# Tuning a minibinder against a phage head-to-tail adaptor

A phenylalanine in a loop near the C-terminus is the landmark of this site, which also spans other loops, strands and helices. The target is a head-to-tail adaptor from Caudoviricetes, the tailed phages, and the binder has 63 residues, arranged as an N-terminal loop and two helices.

Target sequence: MALELVKVTDLAKLEDGEDAEFFLAAAEAAVRDYCGWHLAPSRTVTERVPLGERGLIVLKTMHLTAVTSVVVNGEELDPEDYDWEACGVITRTRPSWPNSPRPKATVTFTHGYTDCPPNVAMVVLELASLAKEMPASPAKDVYAGPFRMSLANQLGNSLNPDQKSRLANYRVTEFGFGVF

Starting binder: QFKLKNDRSIDLFIGYRKKANKNPSDMIEEAEKLKDPEEIIEVSYKYAELNKKLREEFLRELQ

The two are predicted to dock like this:
Amino acid sequence: MALELVKVTDLAKLEDGEDAEFFLAAAEAAVRDYCGWHLAPSRTVTERVPLGERGLIVLKTMHLTAVTSVVVNGEELDPEDYDWEACGVITRTRPSWPNSPRPKATVTFTHGYTDCPPNVAMVVLELASLAKEMPASPAKDVYAGPFRMSLANQLGNSLNPDQKSRLANYRVTEFGFGVF
Amino acid sequence: QFKLKNDRSIDLFIGYRKKANKNPSDMIEEAEKLKDPEEIIEVSYKYAELNKKLREEFLRELQ
């Protein structure tokens, strides 16, 4: 797994060397899972997302920097028909959006911080250091059979209230649309 | 964990999301000027409190 939030050199020495990337990658995954989105670096993706009442679209990001296209019912919308905000919301500016029997939109957008925020990186490094010290730390060549738990899941479960508090501002808010 | 059922809840959510989005930007700007890990952590605590207050206000308004 490639590291995208931190670098091996950000971690104080792991004297056995090659396990650092494995621990850091698991810690990155744990932090991303907790926050609910990519974080960094900036990238462009295409996703199918729910299309809410009034044409509301809420992307899983806290740092939206561009919306390349919005496609509804196979039809690409004119950029004049929507606005977007850095907080990840896209709203309709005109009542001309296609009525769709499938309330989904396909959005191509650019998001993520250029570099991992320092306070996020610190939590990643804290979790990677914890993984190194865990008595049953999995080596990359040791996979338990039917009782497997990924290191990323274990590290996510090890986030303490302090670490969760420090990540709170980067966490997307869960929500649902509709009649339920 | 909550549902955007109607125009009011949608408007409240959008407003909350816009306000909450300013905290990460300000926090990153402050933290990037710092080298000491303890100072970076203190910035995180400051903004965690702001986030908590904003979320509590949003949830109160939603009800």

Structures and outcomes here are computed, so every verdict on binding is a prediction from a modeled interface. Each variant is made from, and compared with, the working design, the best one so far.

## D7Q and K18L

What happens when the binder's first helix gives up two charges?

Result: The pair is predicted to be deleterious. Gln7 still touches target Arg54, and Leu18 lies against target Glu85 and Cys87, but neither can form its predecessor's salt bridge. Binder Asp11 also loses its bridge to Arg54. The combined loss of charge pairing is a plausible cause.

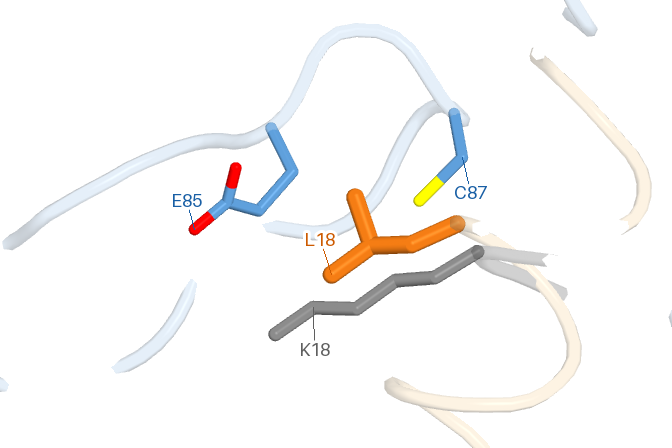
K18L beside target Glu85 and Cys87, with the old side chain gray, the new one orange and target residues blue. Dashes in these pictures mark polar contacts in a single prediction; the text follows the consensus of the predictions, so the two can differ.

## K3E and N51T

How does the binder respond to a charge reversal in its loop and a threonine in its second helix?

Result: The predicted effect is neutral. Position 3 only grazed the target to begin with. Thr51 hydrogen-bonds to target Asn169 and reaches Phe175, while binder Asn23 loses its bond to Asn169, so gains and losses may cancel.

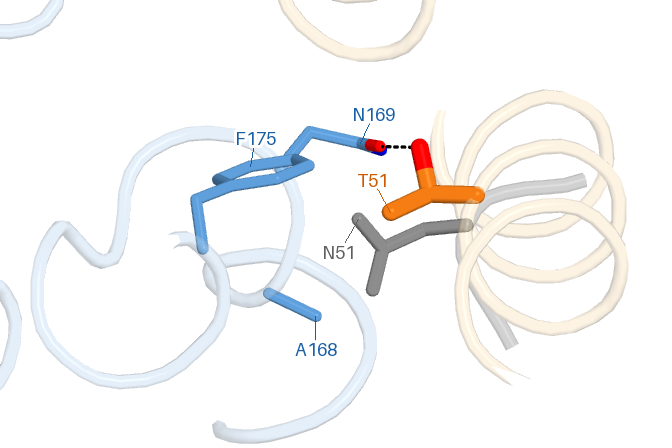
N51T with target Ala168, Asn169 and Phe175.

## I10L and R17D

What follows from an isomer swap and a charge reversal in the first helix?

Result: These mutations are predicted to be deleterious. The binder shifts pose, and neither new residue holds a steady contact. Arg17 had hydrogen-bonded to the backbone of target Leu59, Thr61 and Cys87. A short, negative aspartate cannot donate such bonds, making R17D the likelier cause, though it is not tested alone.

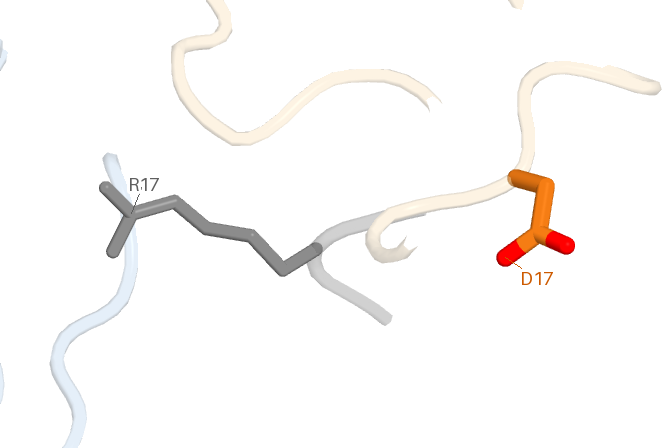
R17D, with the old binder laid onto the new pose and no target residue near enough to draw.

## D7Y and S44R

What does a larger side chain on each helix do?

Result: The prediction is deleterious. Tyr7 rests against target Arg54 without a salt bridge. Ser44 had hydrogen-bonded to target Asn119 and touched Arg166, whereas Arg44 only brushes Asn119. A long, positive side chain may suit this spot poorly.

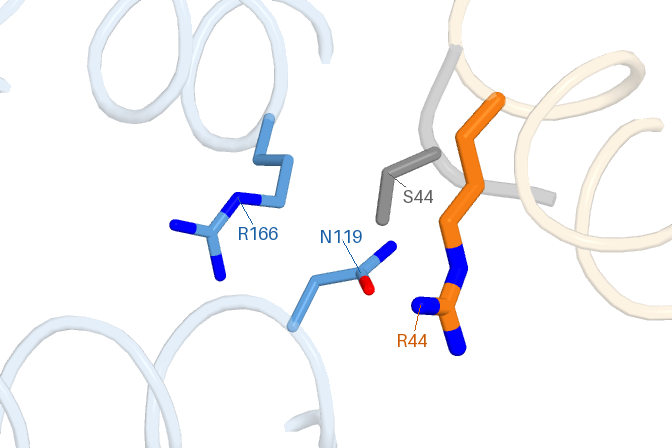
S44R with target Asn119 and Arg166.

## K3L and I10V

How do leucine in the loop and valine in the first helix fare?

Result: Together they are predicted to be neutral. Leu3 settles against target Gly176, and Val10 keeps isoleucine's contacts with target Glu53 and Leu56. The missing methyl group appears to matter little.

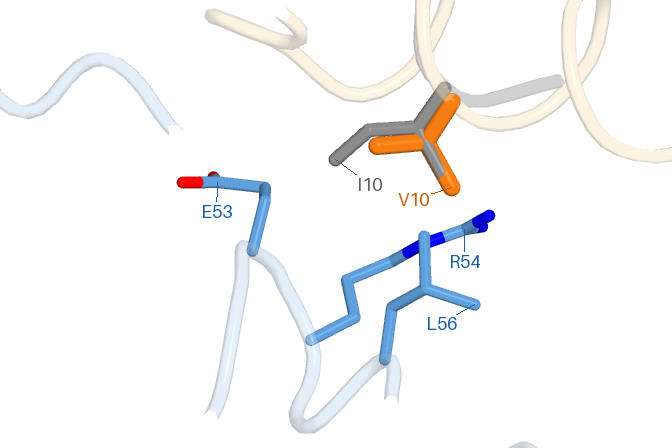
I10V with target Glu53, Arg54 and Leu56.

## E32Q and Y45W

What comes of removing a charge from the first helix and enlarging a ring on the second?

Result: This variant is predicted to be deleterious. Gln32 loses touch with target Pro118. Trp45 keeps the hydrogen bond to target Asp162 but trades contact with Arg166 for Ser165, and binder Ile40 comes away from Pro118 and Asn119. The bulkier ring may unsettle the second helix.

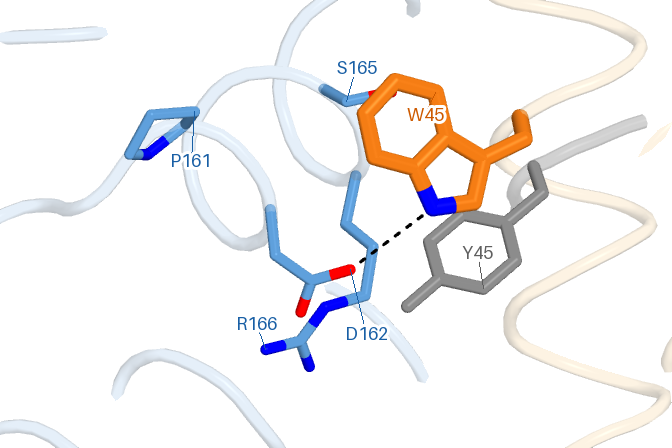
Y45W with target Pro161, Asp162, Ser165 and Arg166.

## I10H and P37M

What do histidine in the first helix and methionine at the start of the second bring?

Result: The combination is predicted to be strongly deleterious. Met37 gains contact with target Met122, and His10 keeps Leu56 while exchanging Glu53 for Arg54. Meanwhile, binder Asp11 loses its salt bridge, Ile14 leaves Leu56 and Arg17 loses its bond to Leu59. A rigid ring may disturb its neighbors, or removing proline may alter the fold.

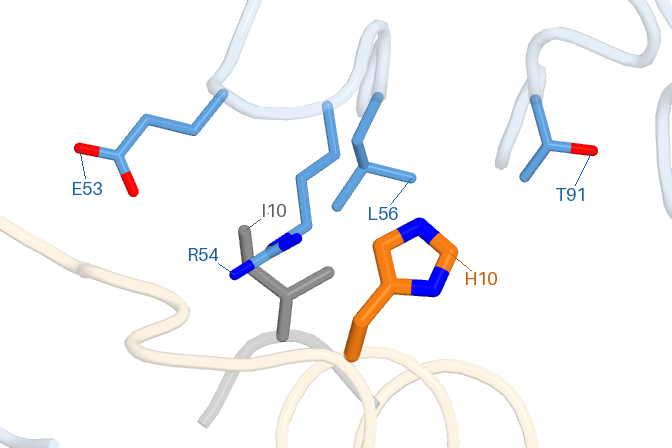
I10H with target Glu53, Arg54, Leu56 and Thr91.

## F2I and N51E

What if the loop exchanges a ring for a branched chain while the second helix gains an acid?

Result: The change is predicted to be beneficial, and this becomes the working design. Ile2 gives up target Thr173, keeps Phe175 and its backbone bond to Gly176, and adds one to Glu174. Glu51 touches target Asn169 but no longer Ala168. Closer backbone pairing may help, although the two mutations cannot be separated.

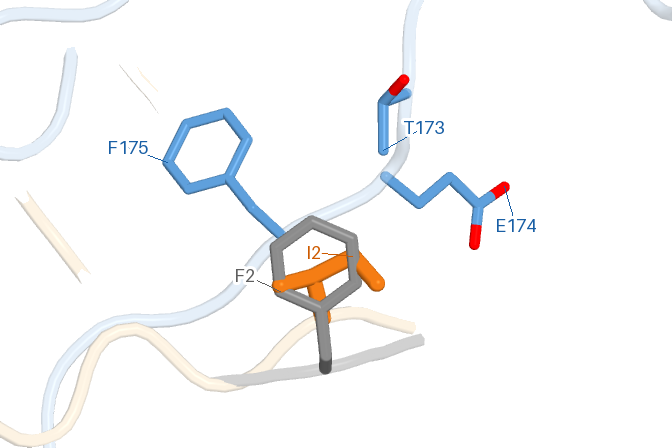
F2I with target Thr173, Glu174 and Phe175.

## K3I and I10Q

How does a more hydrophobic loop combine with a more polar first helix?

Result: A neutral outcome is predicted. Position 3 moves from target Phe180 to Gly176, and binder Ile2 loses its bond to Glu174. Gln10 still lies against target Leu56, suggesting that a flexible polar side chain is tolerated there.

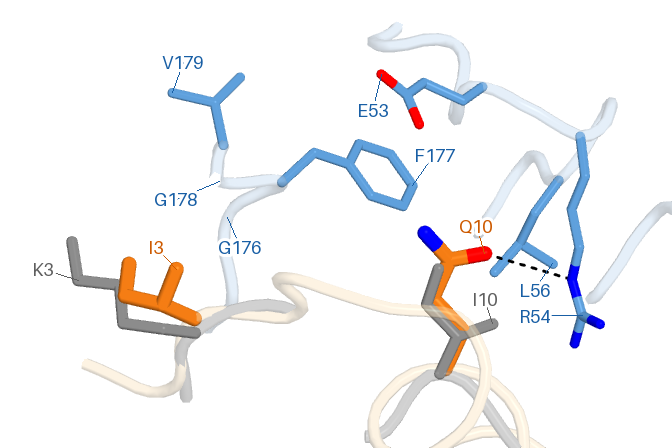
I10Q and K3I with target Glu53, Arg54, Leu56 and Gly176 through Val179.

## K3I and Y45H

What does the same loop mutation do alongside a smaller ring on the second helix?

Result: This pairing is predicted to be beneficial and is carried forward. His45 keeps tyrosine's contacts with target Asp162 and Arg166, including the hydrogen bond to Asp162, and adds a bond to Ser165. Ile3 only skims the target's terminal loop, and the Glu174 bond again disappears. Since K3I was part of a neutral variant, the compact, polar histidine is the likelier contributor.

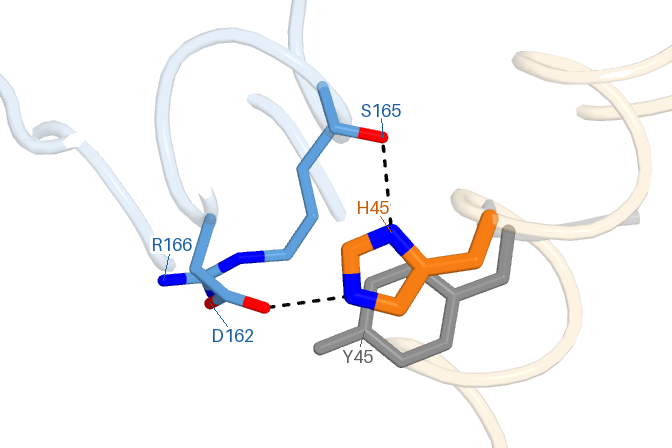
Y45H with target Asp162, Ser165 and Arg166.

## I2V and Y16V

What is the effect of valine in both the loop and the first helix?

Result: The predicted effect is strongly deleterious. Val2 loses target Phe175 and Gly176, and Val16 no longer reaches Thr173 as tyrosine did. Binder Leu4 also lets go of Phe175, Gly176 and Phe177. The smaller side chains may leave too little surface to hold the two loops together.

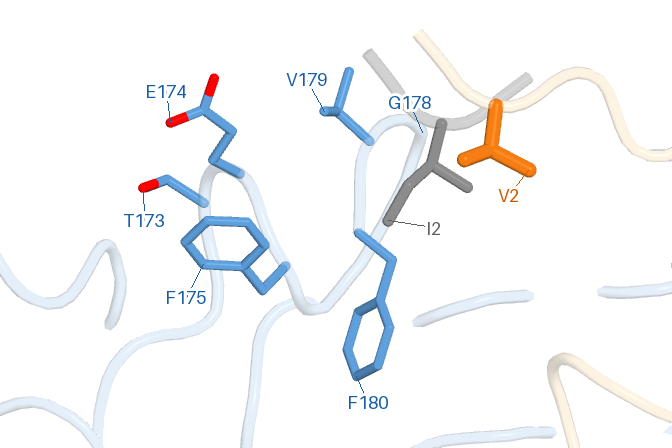
I2V with target Thr173, Glu174, Phe175, Gly178, Val179 and Phe180.

## D11A and K18I

How does the first helix fare with nonpolar residues at these two charged positions?

Result: They are predicted to be strongly deleterious, and the variant cannot be placed reliably on the target. Its contacts are therefore unknown, but neither residue could reproduce the earlier salt bridges, Asp11 to target Arg54 and Lys18 to target Glu85. Those pairs may help orient the helix.

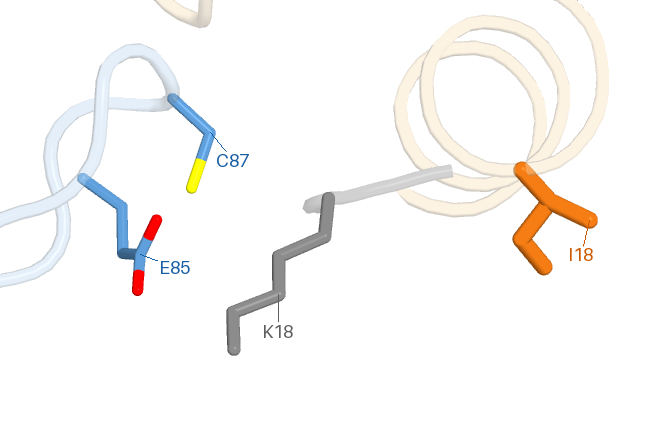
K18I with target Glu85 and Cys87, the variant laid onto the earlier design's pose.

## L4K and Y47L

What happens with lysine in the loop and leucine in the second helix?

Result: The mutations are predicted to be deleterious. Leu4 had nestled against target Phe175 and Phe177, with backbone bonds to Gly176 and Gly178, but Lys4 makes no lasting contact. Binder Ile3 takes over the rings, suggesting that the loop slips to offer them a hydrophobic partner. Leu47 also lacks Tyr47's backbone bond to target Asn169.

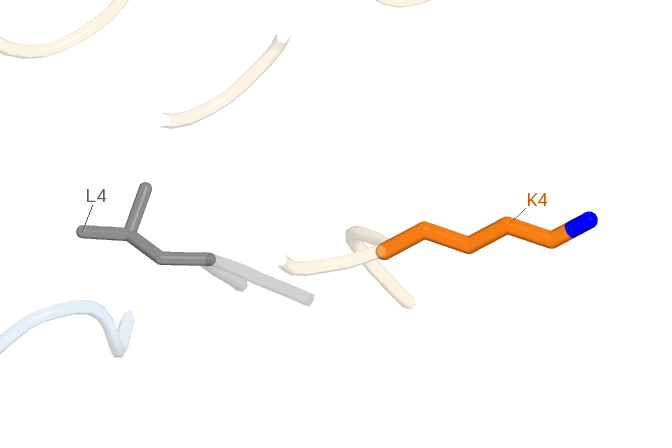
L4K, with the old binder laid onto the new pose and no target residue within drawing range.

## I10M and P24L

What do methionine and leucine do in the first helix?

Result: The prediction is beneficial, and both join the working design. Met10 keeps target Leu56 and exchanges Arg54 for Glu53. Leu24 retains target Asn169 and Tyr170 and adds Met62, which binder Arg17 and Asn21 now engage too. Leucine may improve the hydrophobic fit, and replacing proline may steady the helix, but neither mutation is tested alone.

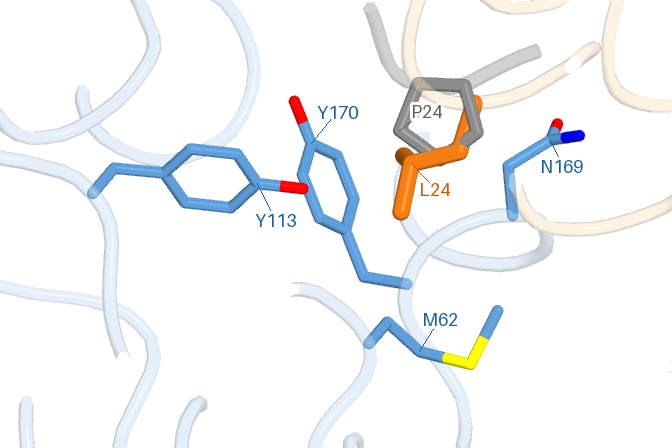
P24L with target Met62, Tyr113, Asn169 and Tyr170.

## D7P and E32K

What follows when proline and lysine replace two acids in the first helix?

Result: The variant is predicted to be neutral and is not kept. Pro7 touches target Arg54 without a salt bridge, and Lys32 only grazes Pro118. Neither acid seems essential, which hints that partner mutations mattered in the earlier losses involving these positions.

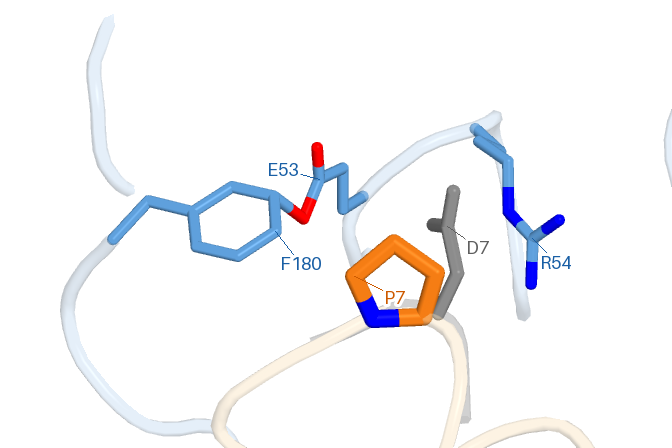
D7P with target Glu53, Arg54 and Phe180.

## The resulting design

The best design carries F2I, K3I, I10M, P24L, Y45H and N51E. It is predicted to bind far better than the start, with a confidently modeled interface.

Final sequence: QIILKNDRSMDLFIGYRKKANKNLSDMIEEAEKLKDPEEIIEVSHKYAELEKKLREEFLRELQ

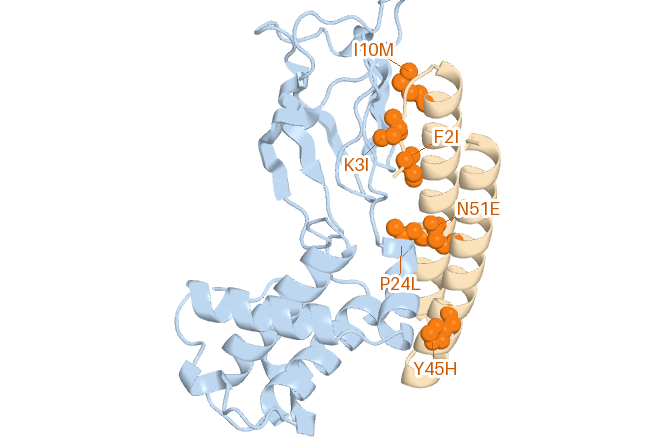
The final complex, with the target pale blue, the binder pale orange and side chains that differ from the start as orange spheres.

## What this target wants

Because mutations came in pairs, these preferences are inferences. The predictions favor hydrophobic Ile2 and Leu4 against target Phe175 and Phe177, supported by backbone pairing. Along the binder's first helix, they favor Tyr16 at target Thr173, Arg17 bonding to the target backbone, Lys18 facing Glu85, flexible Met10 at Leu56, and Leu24 beside Met62 and Tyr170. On the second helix, they favor small Ser44 at target Asn119 and compact, polar His45 at Asp162 and Ser165.

Binder position 3 appears permissive. The predictions disfavor variants that shrink positions 2 and 16 together, put lysine at 4, histidine at 10 or aspartate at 17, enlarge 44 or 45, or strip the charge from 18, especially along with 11.